Client: The target is a response regulator receiver domain-containing protein from Pseudoxanthomonas indica: MMMTKHEPATQARLLLVEDDAALAEVTTDLLRSFGHAVVHANSVRKALELARSREFDLAVLDVNVDNHLVFPVARKLGIAGVPFMFMSGTPGTAVPSEFRGRPFLFKPYRPRDMLRTLSTLTLKAG

The starting minibinder is: MTPEERLEAALARTDPEAREIIAEIESKYGVTFSPAQKDIIVRLWRELYRFMWRWYLRKLRRRR

Modelled complex:
């Protein structure tokens, strides 16, 4: 059943994978204001450790993180049945076929498109 | 003017656009953001612009 027109009251545990500190900080502030319990990882290695040791309800994954690609994290989350979205990628990034049907924003992107994409996953009622 | 100063001037001109996107999202999802949430969305909007500007500057330097 969809939530009413009010802000969702249900708290979800969200994994945010983003290596840009300023962007991660503001993104975390926003997601927490939506009622999510945000856990932030600034590297693929840390994100893999968190995905192994904790349960998440959803995730927001930047594709290029600390000079690594996020796809091993996405694969682990997919096996666990955790919904996720990709934030953005660099043009020319080879996207594995298993993820090809997912929305991707490539740099350079318009802030409006990023806000629309982020809202689609993170504002859905539980 | 430094590139940073040009960026800040451009950011000041974008706030009405951020407010339009806030209204669009409110309408689409049937939510009403608090003033504090709207302020955070504008902060994210500006940080996304700064992030893309930094990316552009790196691209311009590498092209030469």
């Amino acid at each position: 059943m969809m939530m009413t027109k009010h802000e969702p009251a249900t708290q979800a545990r969200l994994l945010l994978v983003e290596d840009d500190a300023a962007l991660a900080e503001v993104t975390t502030d926003l997601l927490r204001s939506f009622g999510h319990a945000v856990v932030h990882a600034n590297s693929v290695r840390k994100a893999l450790e968190l995905a192994r040791s904790r349960e998440f309800d959803l995730a927001v994954l930047d594709v290029n993180v600390d000079n690594h690609l996020v796809f091993p994290v996405a694969r682990k989350l997919g096996i666990a049945g955790v919904p996720f979205m990709f934030m953005s990628g660099t043009p020319g990034t080879a996207v594995p076929s298993e993820f090809r049907g997912r929305p991707f924003l490539f740099k350079p992107y318009r802030p409006r498109d990023m806000l629309r994409t982020l809202s689609t996953l993170t504002l859905k009622a539980g | 003017m430094t590139p940073e100063e040009r960026l800040e001037a451009a950011l000041a001109r974008t706030d009405p656009e951020a407010r339009e996107i806030i209204a669009e999202i409110e309408s689409k999802y049937g939510v009403t953001f608090s003033p504090a949430q709207k302020d955070i969305i504008v902060r994210l909007w500006r940080e996304l612009y700064r992030f893309m500007w930094r990316w552009y500057l790196r691209k311009l330097r590498r092209r030469r």

Where does it sit?

Consultant: Its two helices cover a hydrophobic patch around the target's L23, V26, L30, P111 and L115, bordered by acidic D20 and D29 and basic K107, R112 and R116. All structures and binding changes here are computational predictions, not observations.

Client: Each trial mutates the parent, the best binder so far. The first combines A9E, at a helix 1 position with no steady contact, and Y56L, in helix 2 against the target's P108. What happens?

Consultant: The predicted effect is strongly negative, and no reliable pose emerges. Aromatic rings stack well on proline, so leucine may be a poor substitute, though A9E could contribute.

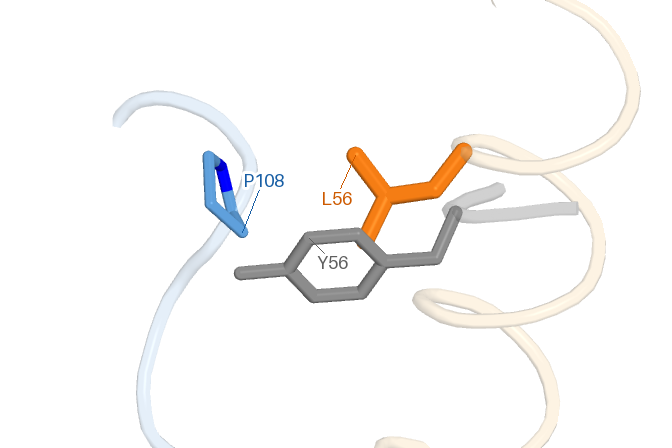
Y56L overlaid on the parent's pose near the target's P108, with the old side chain gray, the new one orange and target residues blue. These views use one predicted model apiece and draw its polar contacts as dashes; some don't hold up in repeat predictions, and the text doesn't count them.

Client: What about E47L with M52Q, both in helix 2? E47 touches the target's A22 and L23, near like-charged D20, while M52 lies against K107, P108 and Y109.

Consultant: This is expected to be a much weaker binder. L47 meets the target's A22 and V26, and Q52 hydrogen-bonds to its Y109 backbone. Both look reasonable, but the binder's Y56 leaves P108, which may be the cost.

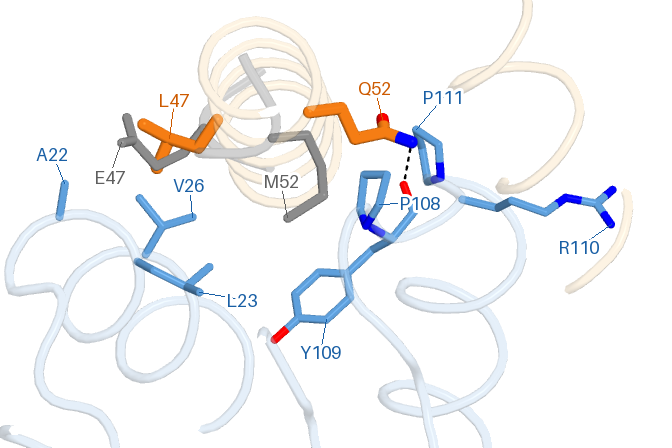
M52Q and E47L with the target's A22, L23, V26 and P108 through P111.

Client: And F33Y with I40E? F33, in the binder's loop, touches the target's F34 and L123; I40, in helix 2, touches its D29 and L30.

Consultant: The pair is predicted to be neutral. Y33 stays against the target's F34 and hydrogen-bonds to its backbone, while E40 has no lasting contact. Gains and losses may cancel.

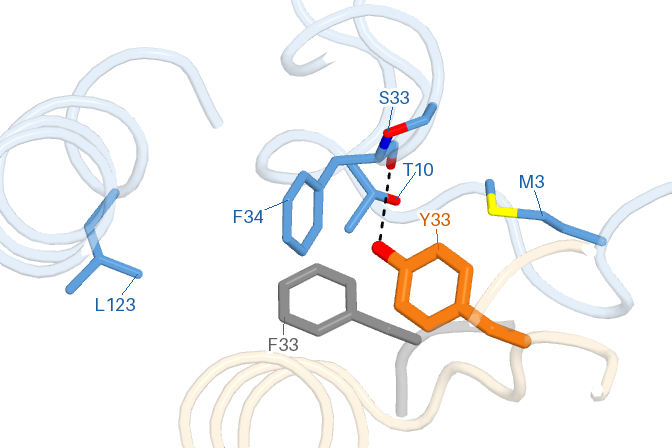
F33Y near the target's S33, F34 and L123.

Client: Suppose E24K and E47K reverse two charges. E24, in helix 1, forms a salt bridge with the target's R116, and E47 sits by its A22 and L23.

Consultant: The modelled interface deteriorates sharply. K47 touches the target's V26, while K24 faces R112 and R116. Trading a salt bridge for repulsion is a likely cause.

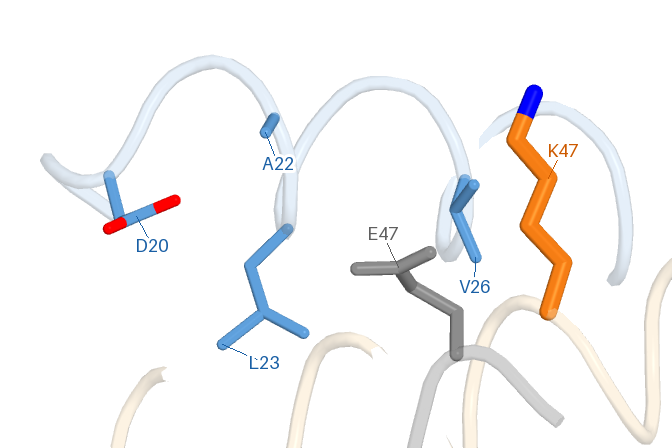
E47K beside the target's D20, A22, L23 and V26.

Client: What of M52Q with W53Y? M52 rests on the target's K107, P108 and Y109; neighboring W53 has no stable contact.

Consultant: This is predicted to boost binding, and it becomes the parent. Q52 touches the target's L23, P108 and Y109, hydrogen-bonding to the Y109 backbone, and Y53 reaches P108. Both plausibly anchor that loop, although M52Q also appears in the unfavorable second trial, so context matters.

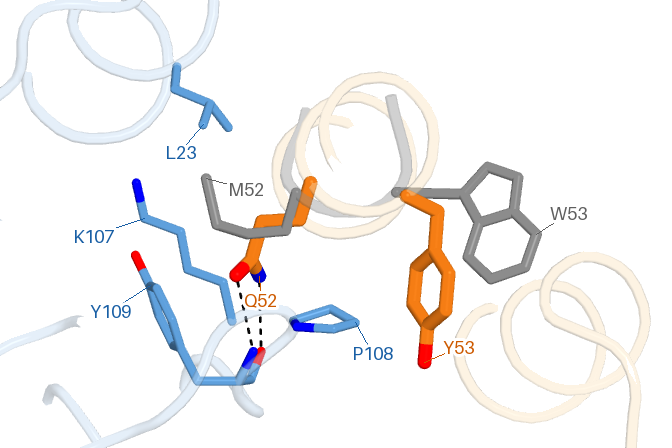
M52Q and W53Y by the target's L23, K107, P108 and Y109, with the old binder overlaid on the new pose.

Client: Then take R6M and E20Q in helix 1. R6 only grazes the target's P108, and E20 forms salt bridges with its R112 and R116.

Consultant: Predicted binding is essentially unchanged. M6 makes no steady contact, and Q20 hydrogen-bonds to the target's R112, perhaps offsetting the lost charge pairing.

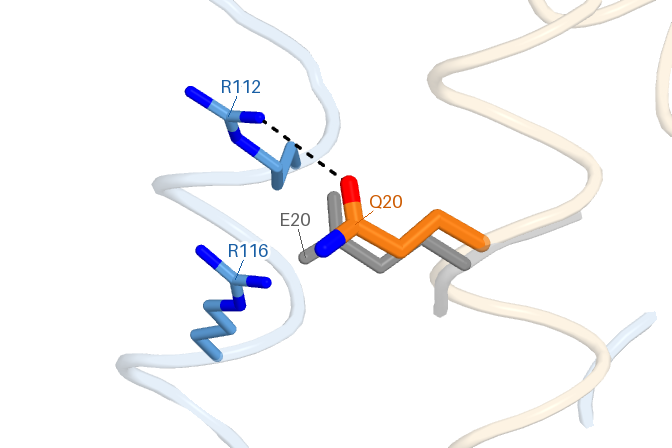
E20Q with the target's R112 and R116.

Client: How do Y53F and Y56N fare? Both tyrosines lie against the target's P108.

Consultant: They are predicted to be highly deleterious. The binder adopts a different pose, and neither replacement keeps a contact. The tyrosines probably help position helix 2, though their contributions are not separated.

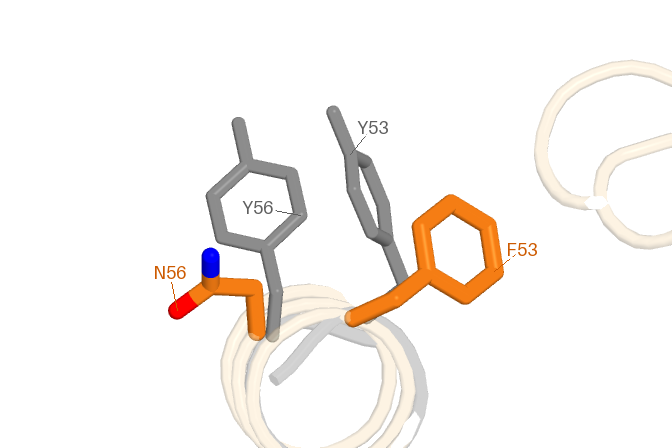
Y56N and Y53F, with the old binder overlaid on the new pose and no target residue close enough to draw.

Client: Consider I25A, E47L and W55Q. In this parent, I25 touches the target's F34, E47 brushes V26, and W55 covers D20, L23, G89 and K107.

Consultant: The modelled interface improves, and all three are carried forward. A25 still touches the target's F34, L47 settles on V26, and Q55 hydrogen-bonds to D20 and K107 while touching L23. Leucine suits a nonpolar neighbor and an amide suits charged ones, but no single mutation can take the credit.

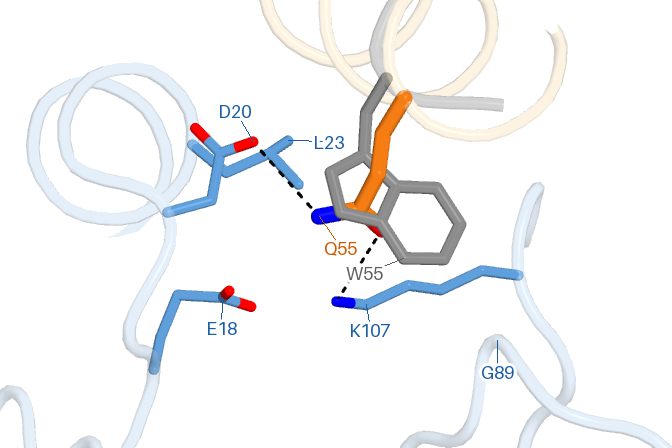
W55Q among the target's E18, D20, L23, G89 and K107.

Client: What if A25I, Q52M and Y53W restore three starting residues? A25 touches the target's F34, Q52 bonds to its Y109 backbone, and Y53 meets P108.

Consultant: A much weaker binder is expected, with no dependable pose. Methionine cannot replace glutamine's hydrogen bond, and the two bulkier residues may fit poorly, but these are only inferences.

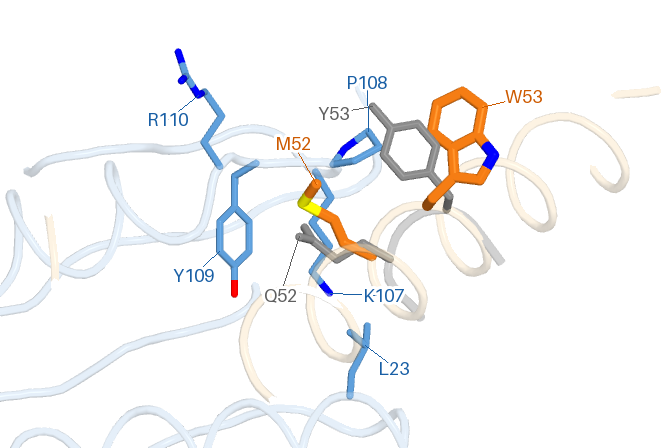
Q52M and Y53W overlaid on the parent's pose near the target's L23 and K107 through R110.

Client: And S27E with Y56L? S27, in helix 1, has no steady contact, while Y56 sits on the target's P108.

Consultant: This is predicted to diminish binding greatly, and the pose is again uncertain. Y56L now fails alongside two different mutations, which points toward the lost ring.

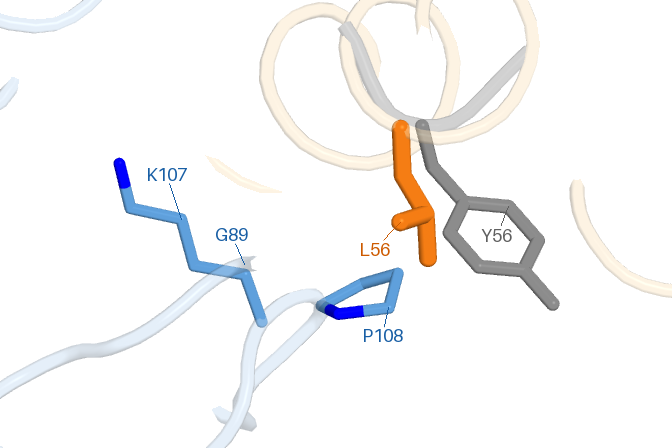
Y56L overlaid on the parent's pose by the target's G89, K107 and P108.

Client: How about R13A with I40E? R13, in helix 1, lies against the target's R110 despite their like charges, and I40 skims its S33.

Consultant: The predicted effect is negative. Neither new residue holds a contact, and the binder's I22 and Q55 lose the target's F34 and L23, respectively. I40E belongs to an earlier neutral pair, so R13's packing may outweigh its repulsion, though the parents differ.

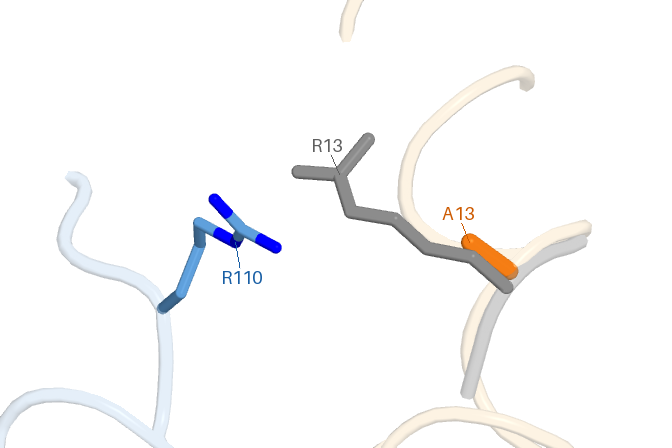
R13A beside the target's R110.

Client: What do V42K and W45F do in helix 2? V42 has no regular partner, whereas W45 spans the target's L30, F34, P111, R112 and L115.

Consultant: They are predicted to be neutral. K42 stays clear, and F45 keeps all those partners except F34. A smaller ring seems adequate, perhaps helped by a new salt bridge from the binder's E17 to the target's R112.

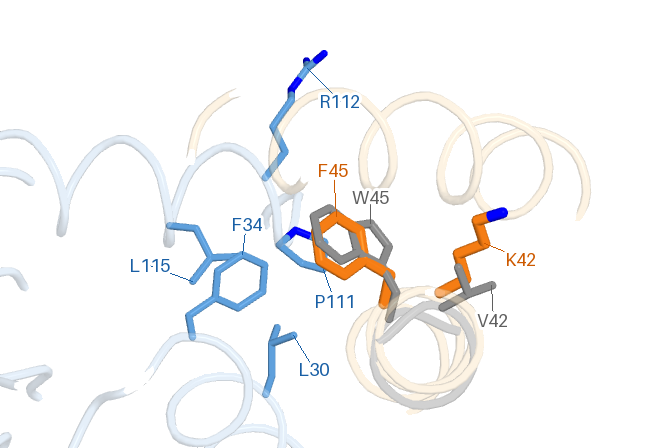
W45F and V42K, shown with the target's L30, F34, P111, R112 and L115.

Client: Now combine I21M, W45F and F51R. I21, in helix 1, touches the target's F34, R112, L115 and R116; W45 covers the central patch; F51, in helix 2, rests on A22, L23 and V26.

Consultant: The modelled interface deteriorates badly, and the pose changes. M21 meets only the target's P111 and R112, F45 meets P111, M114 and L115, and R51 forms salt bridges with E18 and D62. Those apparently cannot repay the lost hydrophobic packing.

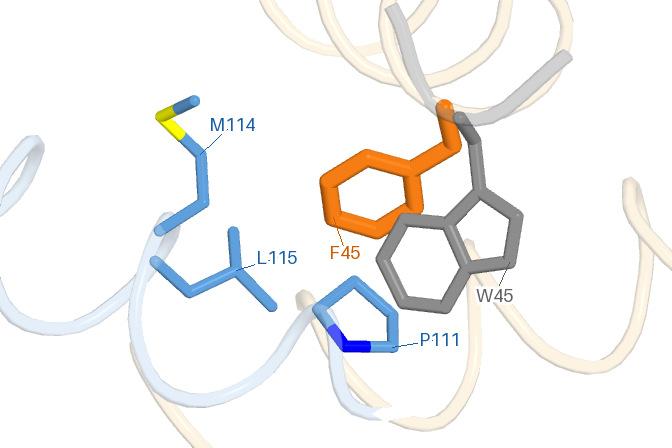
W45F by the target's P111, M114 and L115, with the old binder overlaid on the new pose.

Client: What about I21F with R58K? I21 sits among the target's F34, R112, L115 and R116, and R58, late in helix 2, forms a salt bridge with its D20.

Consultant: The pair is predicted to be strongly deleterious. F21 loses the target's R116, K58 loses D20, and the binder's I22 and A25 leave F34. The ring may crowd helix 1 away, and lysine may be too short.

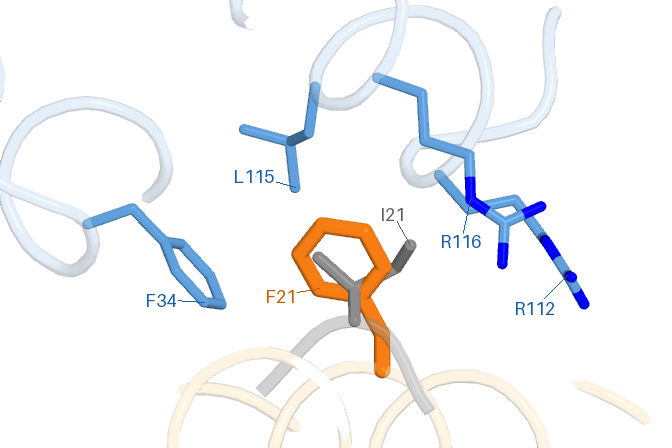
I21F among the target's F34, R112, L115 and R116.

Client: And A9E, I21M and F51R? A9 has no lasting contact, I21 lies by the target's F34 and L115, and F51 covers its A22, L23 and V26.

Consultant: The predicted effect is heavily negative, with a shifted pose. E9 finds no partner, M21 loses the target's F34 and L115, and R51 again pairs with E18 and D62. Suspicion falls on the recurring I21M and F51R.

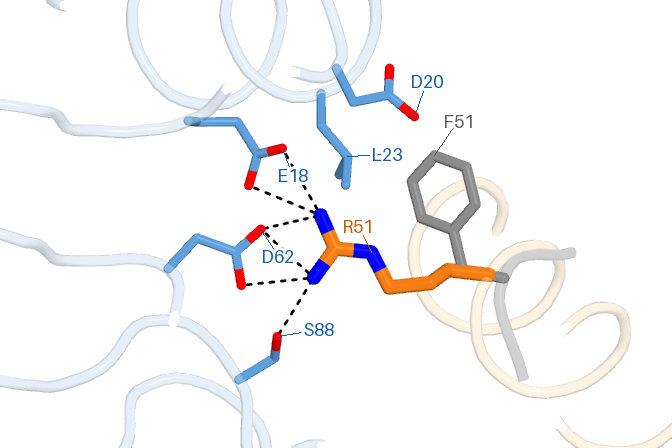
F51R near the target's E18, D20, L23 and D62, with the old binder overlaid on the new pose.

Client: What if I21M and F51R come alone, replacing those same residues by the target's F34 and V26?

Consultant: This too is expected to be a far weaker binder. M21 loses the target's F34, and R51 touches A22 and L23 without V26 or a salt bridge. The pair suffices for the predicted loss, probably through poorer packing, but either could be responsible.

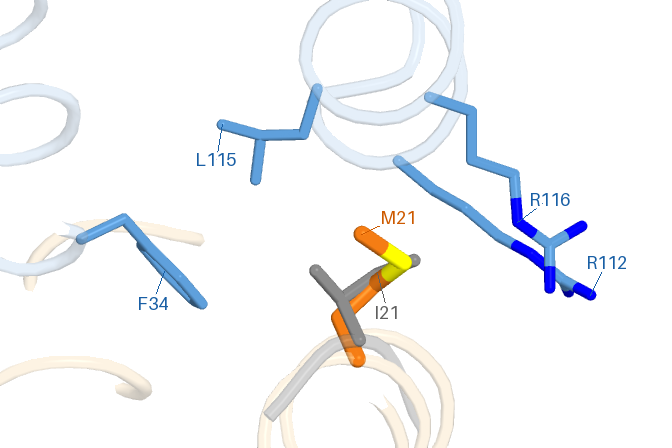
I21M with the target's F34, R112, L115 and R116.

Client: Which design is best overall?

Consultant: The one from the eighth trial, carrying I25A, E47L, M52Q, W53Y and W55Q. Its modelled interface is confident, and it is expected to bind far more strongly than the start. Its sequence is: MTPEERLEAALARTDPEAREIIAEAESKYGVTFSPAQKDIIVRLWRLLYRFQYRQYLRKLRRRR

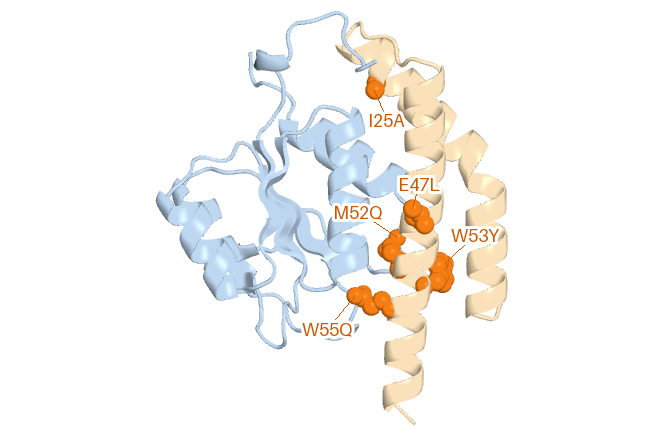
The final complex, target pale blue and binder pale orange, with side chains that differ from the start as orange spheres.

Client: So what does this target want?

Consultant: The predictions favor a hydrophobic center: binder I21 and an aromatic at 45 against the target's F34, R112 and L115 region, L44 on its L30, and L47, L48 and F51 around its V26. Small A25 fits beside the target's F34.

At the rim, they favor binder tyrosines 53 and 56 on the target's P108, Q52 bonding to its Y109 backbone, and Q55 bridging its D20 and K107. Binder E24 and R58 complement the target's R116 and D20, respectively.

They argue against removing the ring at binder position 56, putting a positive charge at 24, replacing I21 with methionine or phenylalanine, and trading F51 for arginine. Since every trial changes several residues, these preferences remain inferences from combinations.